Shaping a minibinder against a Clostridiaceae aldo/keto reductase

A site that combines hydrophobic side chains, strand backbone and scattered charges asks several things of a binder at once. Nonpolar surface has to be covered without crowding, and polar groups taken out of water need new partners. Here that problem is posed by an aldo/keto reductase from Clostridiaceae, whose sequence below may represent just one domain. All the structures and outcomes that follow come from computation, and none has been checked in the laboratory.

Target sequence: MDRVKLNENFELSRIVQGMWRANKWNKSPKEVLKFMQECIELGITSFDTADIYMTEELQGNAMNLKKSLRYNIEIITKCGIKLPGRLVDCKVHHYDSSKDHIKFSIESSLKRLQTDYVDLLLIHRPDYLMNPEEMAEAFNELHNEGKVLNFGVSNFTPSQVDMLKTYLDFPIVTNQVEISPVRLEPFIDGTLDNCLKNKMTPMAWSPLAGGKIFNVEDERGRRLMTTLNKRKE

Starting binder, 75 residues long: DLEFILEVDKLLPKILDAIDNDDSEEFKKELKKLVEVVKEEEPEDEEVSFESMEFFFSLMENMAHNGQKLFMSVD

Modelled complex:
């Protein structure tokens, strides 16, 4: 299985193992470590998590059982979603890509993961009031401190990518978007064209899990979800 | 379910290798297994079929032909 180059001296496995379900596994850190080692044996060395998944501490505890594992894997995490009752004291679900929040989130993620750095940070969702200058300042500081090696985005539109890129002296290496047999809009709405334009490598989330969100028996619900996704603010 | 995730993780490299080797017989064989595994986990998902998956992987192959490789974050 190939590895894919996203930047000078930065590669991921072509299959990336998502960790968002790890809280549902009911597995010990030792069992999670064994799972991660099995992934590596299959050529899957890149692991995709996020702060709001609440799985980073379990991953950190697993990696701490065999600290040499850190040198054999790539860790992707995400920040920028605020959910009531999880990591921060907020009253409503919203997005925050302010400099202070990005830095706080990543420093907290590093503690939970029990590592000095992550290979890739994604901004999880576009904050519709984002200040790209503040984001660029946060990214530069995290990179200069050695805490984040590469930066990407998730669920950004072409215009949001292009705007943020103008404030950065380094590439946005990926845009993680939903692409699956039942979610093909990125092929026609300009998302993948924008990746080609910017020499970004797209990453599909949920490439095989299209069924639960798009129940065939509820065609009206599917149309509504598609419409709401297109009308986001 | 960890067992489901590991089964998918075993099948996807074989499917990608079959595509890379232009091995249509092996591709179809491993893809049928993947569809069965996904349907066992999500039995009411009728949009996941051999044909929909075959089309999806053909799009991925066409993207690679244009120099754009798609990563898959498997959940």
């Amino acid at each position: 299985m190939d590895r894919v180059k996203l930047n000078e001296n930065f590669e991921l496995s072509r299959i990336v193992q998502g960790m968002w379900r790890a809280n549902k596994w009911n597995k010990s850190p030792k069992e999670v470590l064994k799972f991660m080692q099995e992934c590596i044996e299959l050529g899957i060395t890149s692991f995709d998590t996020a702060d709001i998944y609440m799985t980073e501490e379990l991953q950190g505890n697993a990696m701490n059982l065999k600290k040499s594992l850190r040198y054999n894997i790539e860790i992707i995490t995400k920040c920028g979603i605020k959910l009531p009752g999880r990591l921060v004291d907020c009253k409503v679900h919203h997005y925050d890509s302010s400099k202070d929040h990005i830095k706080f989130s990543i420093e907290s993620s590093l503690k939970r993961l029990q590592t000095d750095y992550v290979d890739l940070l994604l901004i999880h969702r576009p904050d519709y009031l984002m200040n790209p200058e503040e984001m660029a300042e946060a990214f530069n500081e995290l990179h200069n401190e050695g805490k984040v090696l590469n930066f990407g985005v998730s669920n950004f539109t072409p215009s949001q990518v292009d705007m943020l890129k103008t404030y950065l002296d380094f590439p946005i290496v990926t845009n993680q978007v939903e692409i699956s047999p039942v979610r093909l809009e990125p092929f026609i709405d300009g998302t993948l064209d924008n990746c080609l334009k910017n020499k970004m490598t797209p990453m599909a989330w949920s490439p095989l899990a299209g069924g639960k969100i798009f129940n065939v028996e509820d065609e009206r619900g599917r149309r509504l979800m598609t419409t709401l996704n297109k009308r986001k603010e | 379910d960890l067992e489901f995730i590991l089964e998918v993780d075993k099948l996807l490299p074989k499917i990608l290798d079959a595509i890379d080797n232009d091995d249509s017989e092996e591709f179809k064989k491993e893809l049928k297994k993947l569809v069965e595994v996904v349907k066992e986990e999500e039995p009411e998902d009728e949009e996941v079929s051999f044909e929909s998956m075959e089309f999806f992987f053909s799009l991925m192959e066409n993207m690679a032909h244009n120099g754009q490789k798609l990563f898959m974050s498997v959940d």

The binder has three helices and a short terminal strand. Its first helix lies against target Trp25, Phe35 and Ile15, its second reaches Leu208, and its third covers a patch around Pro181, Leu184 and Phe187. The strand forms backbone hydrogen bonds with target Arg14, Val16 and Gly18 on one side and Pro202 and Ala204 on the other. Each candidate is made from the current lead, initially this design, and compared with it. All mutations are in the binder.

The first candidate changes leucine 16 to valine, glutamate 47 to glutamine and methionine 72 to glutamine. Predicted affinity falls sharply. In the lead, Leu16 in the first helix rests on target Arg14 and Ile15, loop residue Glu47 only grazes the target, and Met72 in the strand pairs with target Arg14 and Val16 while touching Pro207. The mutant cannot be placed reliably, so there are no new contacts to read. Lost hydrophobic packing is a plausible cause, but no single mutation can be blamed, and all are dropped.

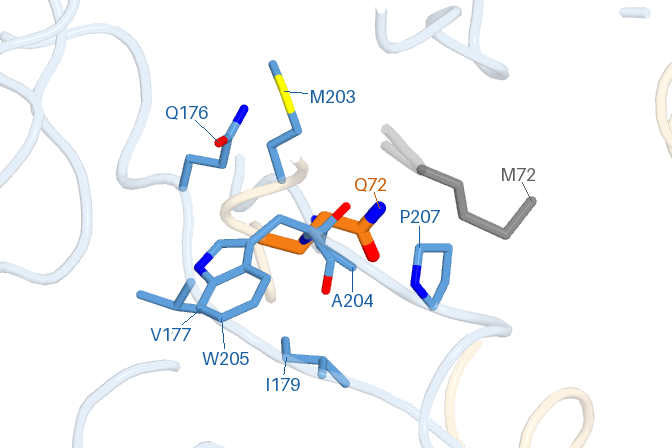
Methionine 72 to glutamine, overlaid on the earlier pose near target Ala204, Trp205 and Pro207, with the old side chain gray, the new one orange and target residues blue. Only one of the repeated predictions is pictured each time, with dashes for its possible hydrogen bonds; the text goes by what most predictions agree on, which may be fewer bonds.

Next comes leucine 59 to tryptophan, and predicted binding is much weaker. Leu59, in the third helix, sits against target Leu184 and Phe187, whereas the tryptophan version finds no dependable binding arrangement. Both residues are hydrophobic, so the indole ring may simply be too bulky. Leucine stays.

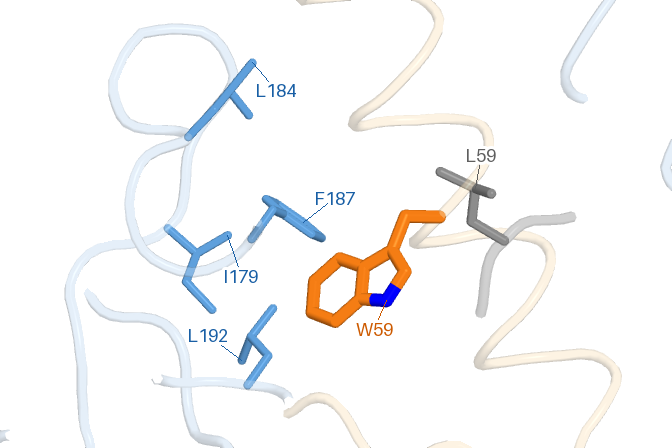
Leucine 59 to tryptophan beside target Ile179, Leu184, Phe187 and Leu192.

Changing phenylalanine 56 to leucine leaves predicted affinity about the same. From the third helix, the ring spans target Ile179, Ser180, Pro181 and Pro207, while leucine reaches only Ser180 and Pro181. Binder Leu6 and Leu59 also slip away from target Glu38 and Leu184, respectively. A smaller hydrophobe apparently suffices, but without a gain the lead is unchanged.

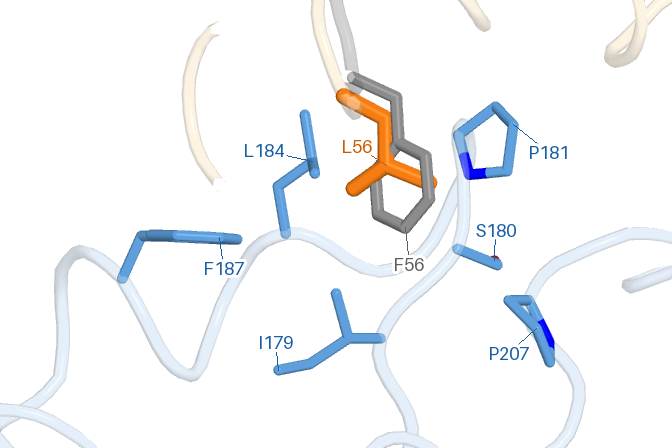
Phenylalanine 56 to leucine among target Ile179, Ser180, Pro181 and Pro207.

Mutating leucine 16 to lysine is predicted to destabilize the complex severely. The packing against target Arg14 and Ile15 gives way to a complex with no well-defined orientation. A likely reason is that lysine brings a positive charge next to an arginine while removing a branched, nonpolar surface. The mutation is discarded.

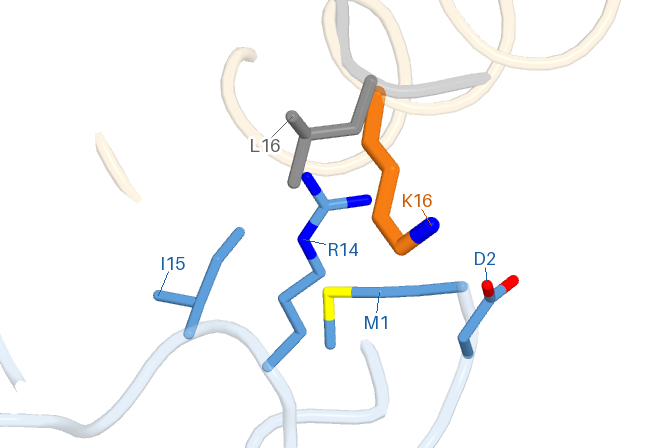
Leucine 16 to lysine, superimposed on the earlier pose, with target Met1, Asp2, Arg14 and Ile15.

With leucine 16 to arginine, predicted affinity drops steeply, and the lead stands. Again no trustworthy arrangement emerges. Although the acidic target Asp2 is nearby, neither basic residue seems to profit from it, which suggests that covering target Ile15 and the hydrocarbon stem of Arg14 matters more.

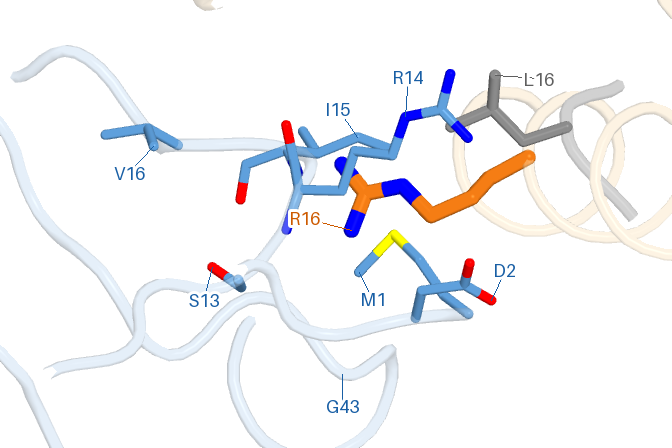
Leucine 16 to arginine, laid over the earlier pose near target Asp2, Ser13, Arg14 and Ile15.

Asparagine 66 to valine is predicted to be harmless, though no help. Asn66, in the third helix, just brushes target Leu196, and valine makes no lasting contact. Binder Ser73 and Val74 gain packing on target Asp48 and Ile15, respectively, while binder Gln68 loses its hydrogen bond to the backbone of target Leu192. These shifts may offset one another, and asparagine is retained.

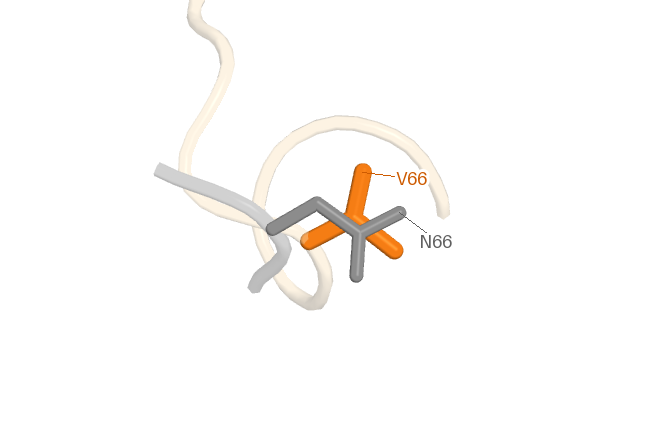
Asparagine 66 to valine, with no target residue near enough to draw.

Another candidate combines aspartate 20 to glutamine, glutamate 42 to leucine and leucine 70 to glutamate. The modelled interface deteriorates badly. In the lead, Asp20 lies near the like charge of target Asp2, Glu42 skims target Lys212, and Leu70, just before the strand, nestles among target Ile179, Pro202, Met203 and Ala204. The mutant's position is uncertain. Burying a carboxylate in place of Leu70 could outweigh any relief of repulsion at position 20, but the effects cannot be separated, and none of the mutations is kept.

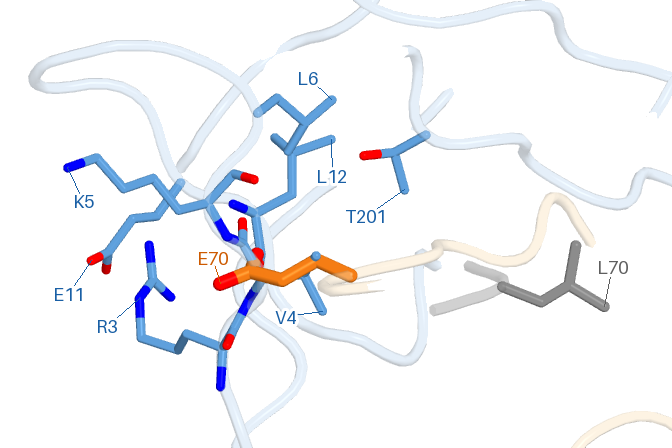
Leucine 70 to glutamate, overlaid on the earlier pose, with target Val4, Leu6, Leu12 and Thr201.

On changing serine 73 to valine, predicted affinity rises, and this candidate becomes the current lead. Ser73, in the strand, hydrogen-bonds to target Asp48 and touches Met203. Valine gives up the hydroxyl but packs against target Val16, Asp48, Met203 and Ala204, keeping the backbone pairing with Ala204. Binder Asp17 also gains a hydrogen bond to the backbone of target Met1, though binder Lys69 now lies near the like charge of target Arg14. Filling the space with a beta-branched residue, a shape that suits strands, seems worth more than the serine's hydrogen bond.

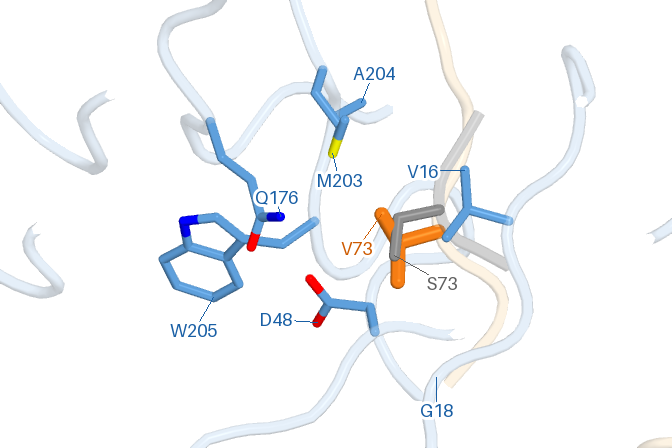
Serine 73 to valine among target Val16, Asp48, Met203 and Ala204.

Lysine 69 to glutamate is predicted to be very harmful. In the loop before the strand, Lys69 forms a salt bridge with target Asp2 and leans on Val4 and Arg14. Reversing the charge might look attractive beside that arginine, yet no reliable complex results. Turning the attraction to Asp2 into repulsion probably costs too much, and lysine remains.

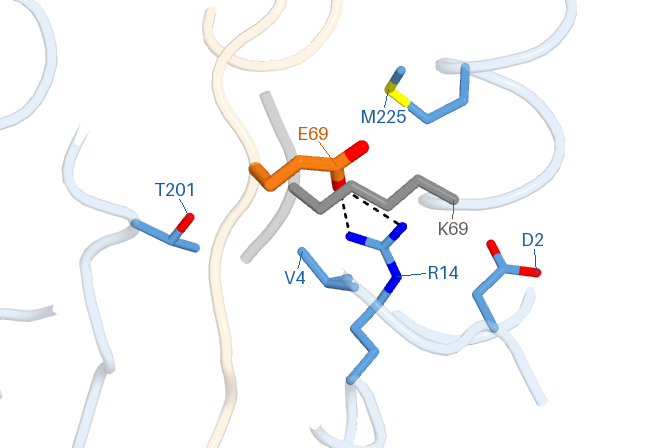
Lysine 69 to glutamate near target Asp2, Val4, Arg14 and Thr201.

Taking valine 73 to alanine makes predicted binding far weaker. The backbone still pairs with target Ala204, but the packing on Val16, Asp48, Met203 and Ala204 disappears. A methyl group offers neither valine's bulk nor serine's hydroxyl, so backbone pairing alone appears insufficient here. The lead keeps valine.

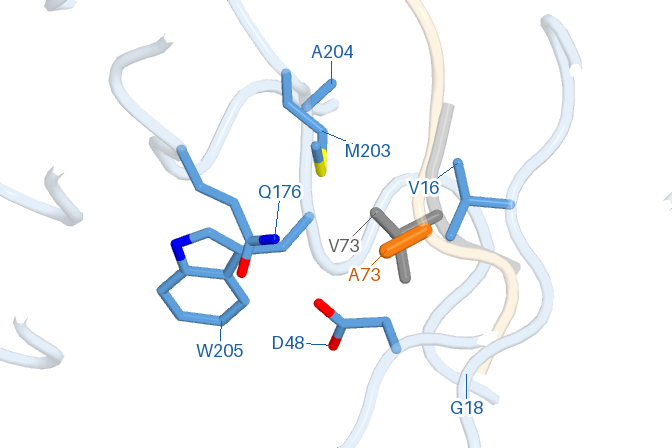
Valine 73 to alanine with target Val16, Asp48, Met203 and Ala204.

Phenylalanine 71 to isoleucine is predicted to stabilize the complex, and it is carried forward. This strand position faces target Val4, Leu6, Leu12, Val16 and Met203. Isoleucine retains that hydrophobic cluster and the backbone pairing, giving up only target Ser13. Elsewhere, binder Glu47 gains target Val182, and binder Phe55 trades target Met225 for Leu184. Since position 71 itself adds no contact, the benefit may come from a more comfortable fit or from isoleucine's preference for strands.

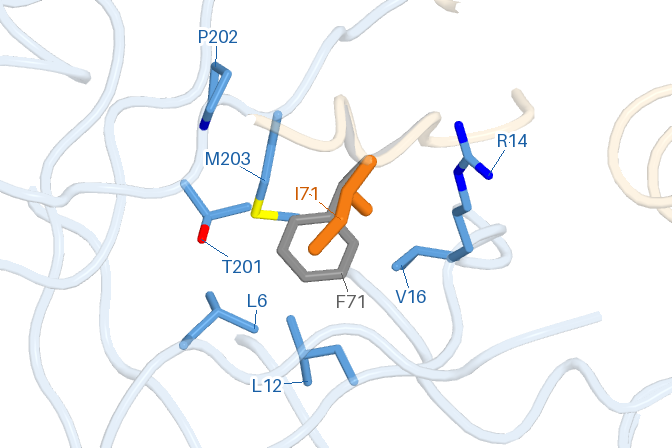
Phenylalanine 71 to isoleucine among target Leu6, Leu12, Val16 and Met203.

When serine 52 to leucine, leucine 59 to lysine and leucine 70 to isoleucine are combined, predicted affinity falls. Position 52 hardly meets target Pro181 either way. Lys59 keeps target Phe187 but loses Leu184, and Ile70 loses target Met203 and Ala204 while gaining a backbone hydrogen bond to Arg14. Thinner hydrophobic coverage could explain the decline, although each mutation's share is unknown. The set is rejected.

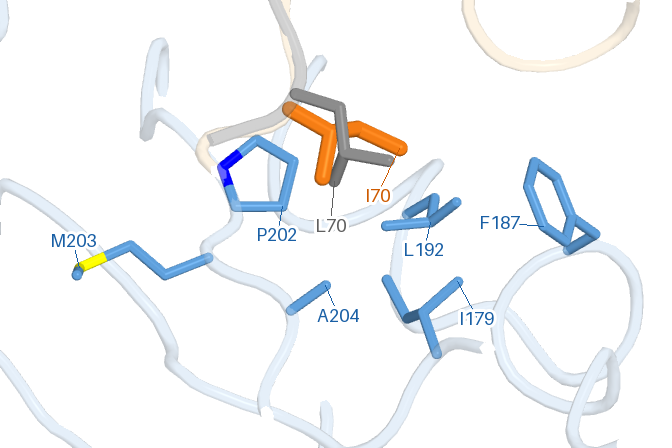
Leucine 70 to isoleucine near target Ile179, Pro202, Met203 and Ala204.

Phenylalanine 56 to leucine returns, now alongside Ile71 and Val73, and predicted binding is essentially unchanged. Leucine again holds target Ser180 and Pro181 while releasing Ile179 and Pro207, and binder Asp75 loses a backbone hydrogen bond to target Arg21. The ring's extra reach looks dispensable in both backgrounds, but the lead stays as it is.

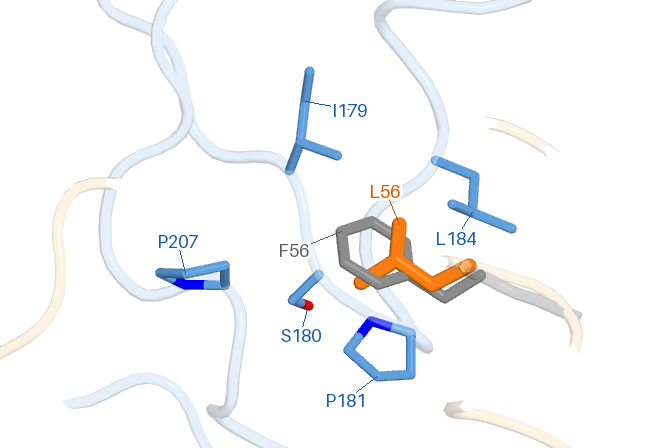
Phenylalanine 56 to leucine beside target Ile179, Ser180, Pro181, Leu184 and Pro207.

The next candidate carries leucine 16 to phenylalanine, methionine 72 to leucine and aspartate 75 to asparagine. The modelled interface improves, and all three enter the current lead. Phe16 still covers target Arg14 and Ile15, and Leu72 preserves the strand pairing and the contact with target Pro207. At the binder's tip, Asn75 hydrogen-bonds to target Trp20, where aspartate bonded to Arg21 and Ser206. Binder Leu70 gains a backbone hydrogen bond to target Arg14, while binder Asp20 loses a salt bridge to it and binder Val8 leaves target Leu208. Keeping positions 16 and 72 nonpolar fits the earlier results, but the credit belongs to the group.

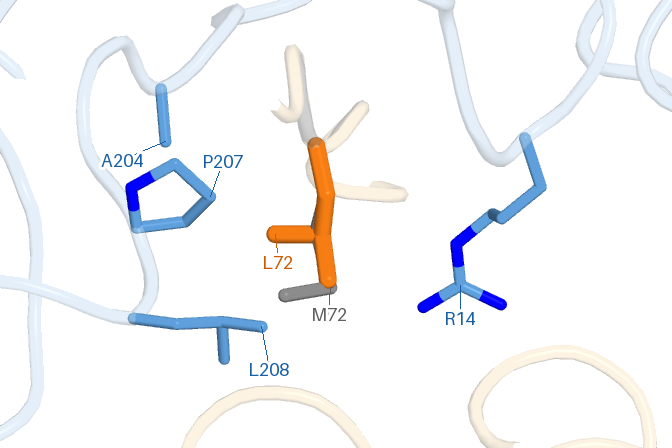
Methionine 72 to leucine with target Arg14, Ala204, Pro207 and Leu208.

Glutamate 44 to isoleucine has little effect on predicted affinity and is not adopted. Glu44, in a loop, makes a backbone hydrogen bond to target Lys212. Isoleucine has no persistent partner, and binder Glu47 lets go of target Val182. These loop contacts seem to contribute little.

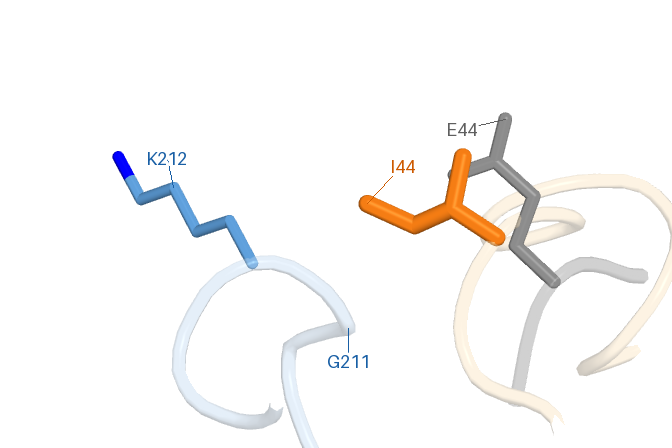
Glutamate 44 to isoleucine near target Gly211 and Lys212.

Serine 52 to leucine, made alone, is predicted to destabilize the complex greatly, so serine stays. In the third helix, Ser52 only grazes target Pro181, and leucine grazes Pro181 and Val182. Binder Glu47 loses its packing on Val182, but the previous candidate tolerates that same loss. The contacts do not explain this result.

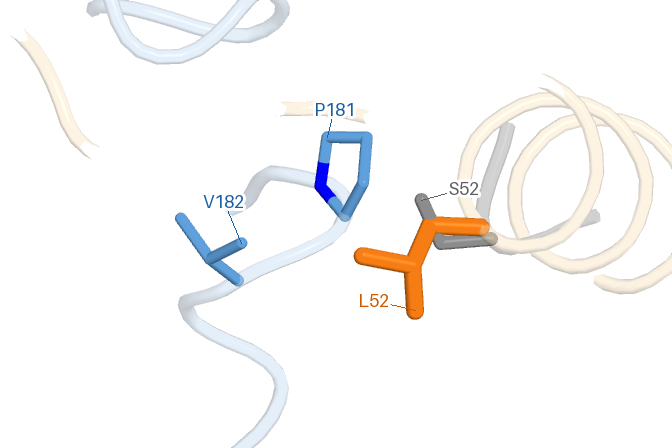
Serine 52 to leucine beside target Pro181 and Val182.

With valine 38 to methionine, serine 49 to valine and leucine 70 to isoleucine, predicted binding is weaker, and the lead holds. Position 38, in the second helix, moves from target Leu208 to Phe214, and binder Leu34 also leaves Leu208. Loop residue Val49 finds target Ile213 and Phe214, where serine had no steady partner. Ile70 gains target Phe187 but loses Ile179, Met203 and Ala204. The new contacts apparently fail to repay the lost ones, though no mutation is isolated as the cause.

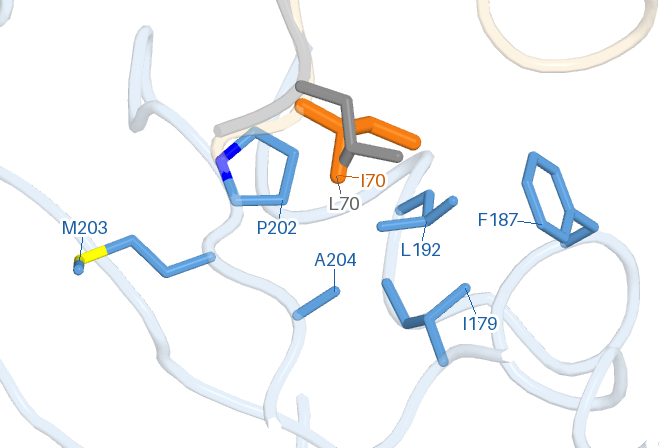
Leucine 70 to isoleucine among target Ile179, Phe187, Pro202, Met203 and Ala204.

The best design overall therefore carries leucine 16 to phenylalanine, phenylalanine 71 to isoleucine, methionine 72 to leucine, serine 73 to valine and aspartate 75 to asparagine. Its predicted binding is far stronger than the starting design's, and its interface is modelled with confidence.

Final sequence: DLEFILEVDKLLPKIFDAIDNDDSEEFKKELKKLVEVVKEEEPEDEEVSFESMEFFFSLMENMAHNGQKLILVVN

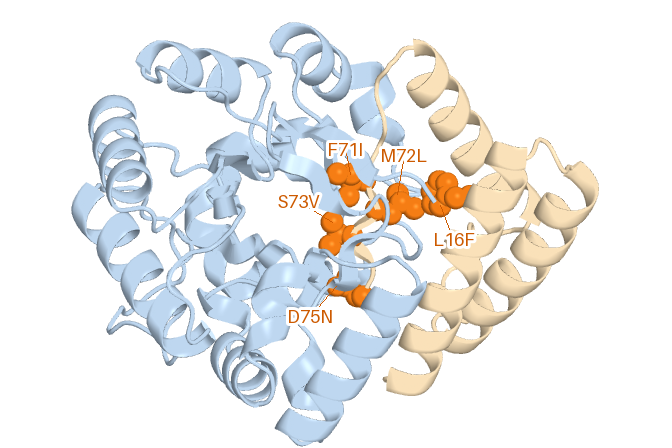
The whole final complex, with the target pale blue, the binder pale orange and side chains that differ from the start as orange spheres.

For this target, the predictions favor a binder strand that pairs with backbone on both sides and carries well-fitted nonpolar side chains. Isoleucine at 71 and valine at 73 have the clearest individual support, while Leu72, Asn75 and helical Phe16 are supported as a set. The helices supply hydrophobic cover, with Leu2 and Ile5 on target Trp25 and Phe35, a nonpolar residue at 16 over target Ile15, phenylalanine or leucine at 56, and leucine at 59. Lysine is favored at 69, opposite target Asp2. Leucine is the safer choice at 70, although its replacements appear only in combinations. The changes to avoid, on these predictions, are positive charge at 16, leucine at 52, tryptophan at 59, glutamate at 69 and trimming position 73 to alanine.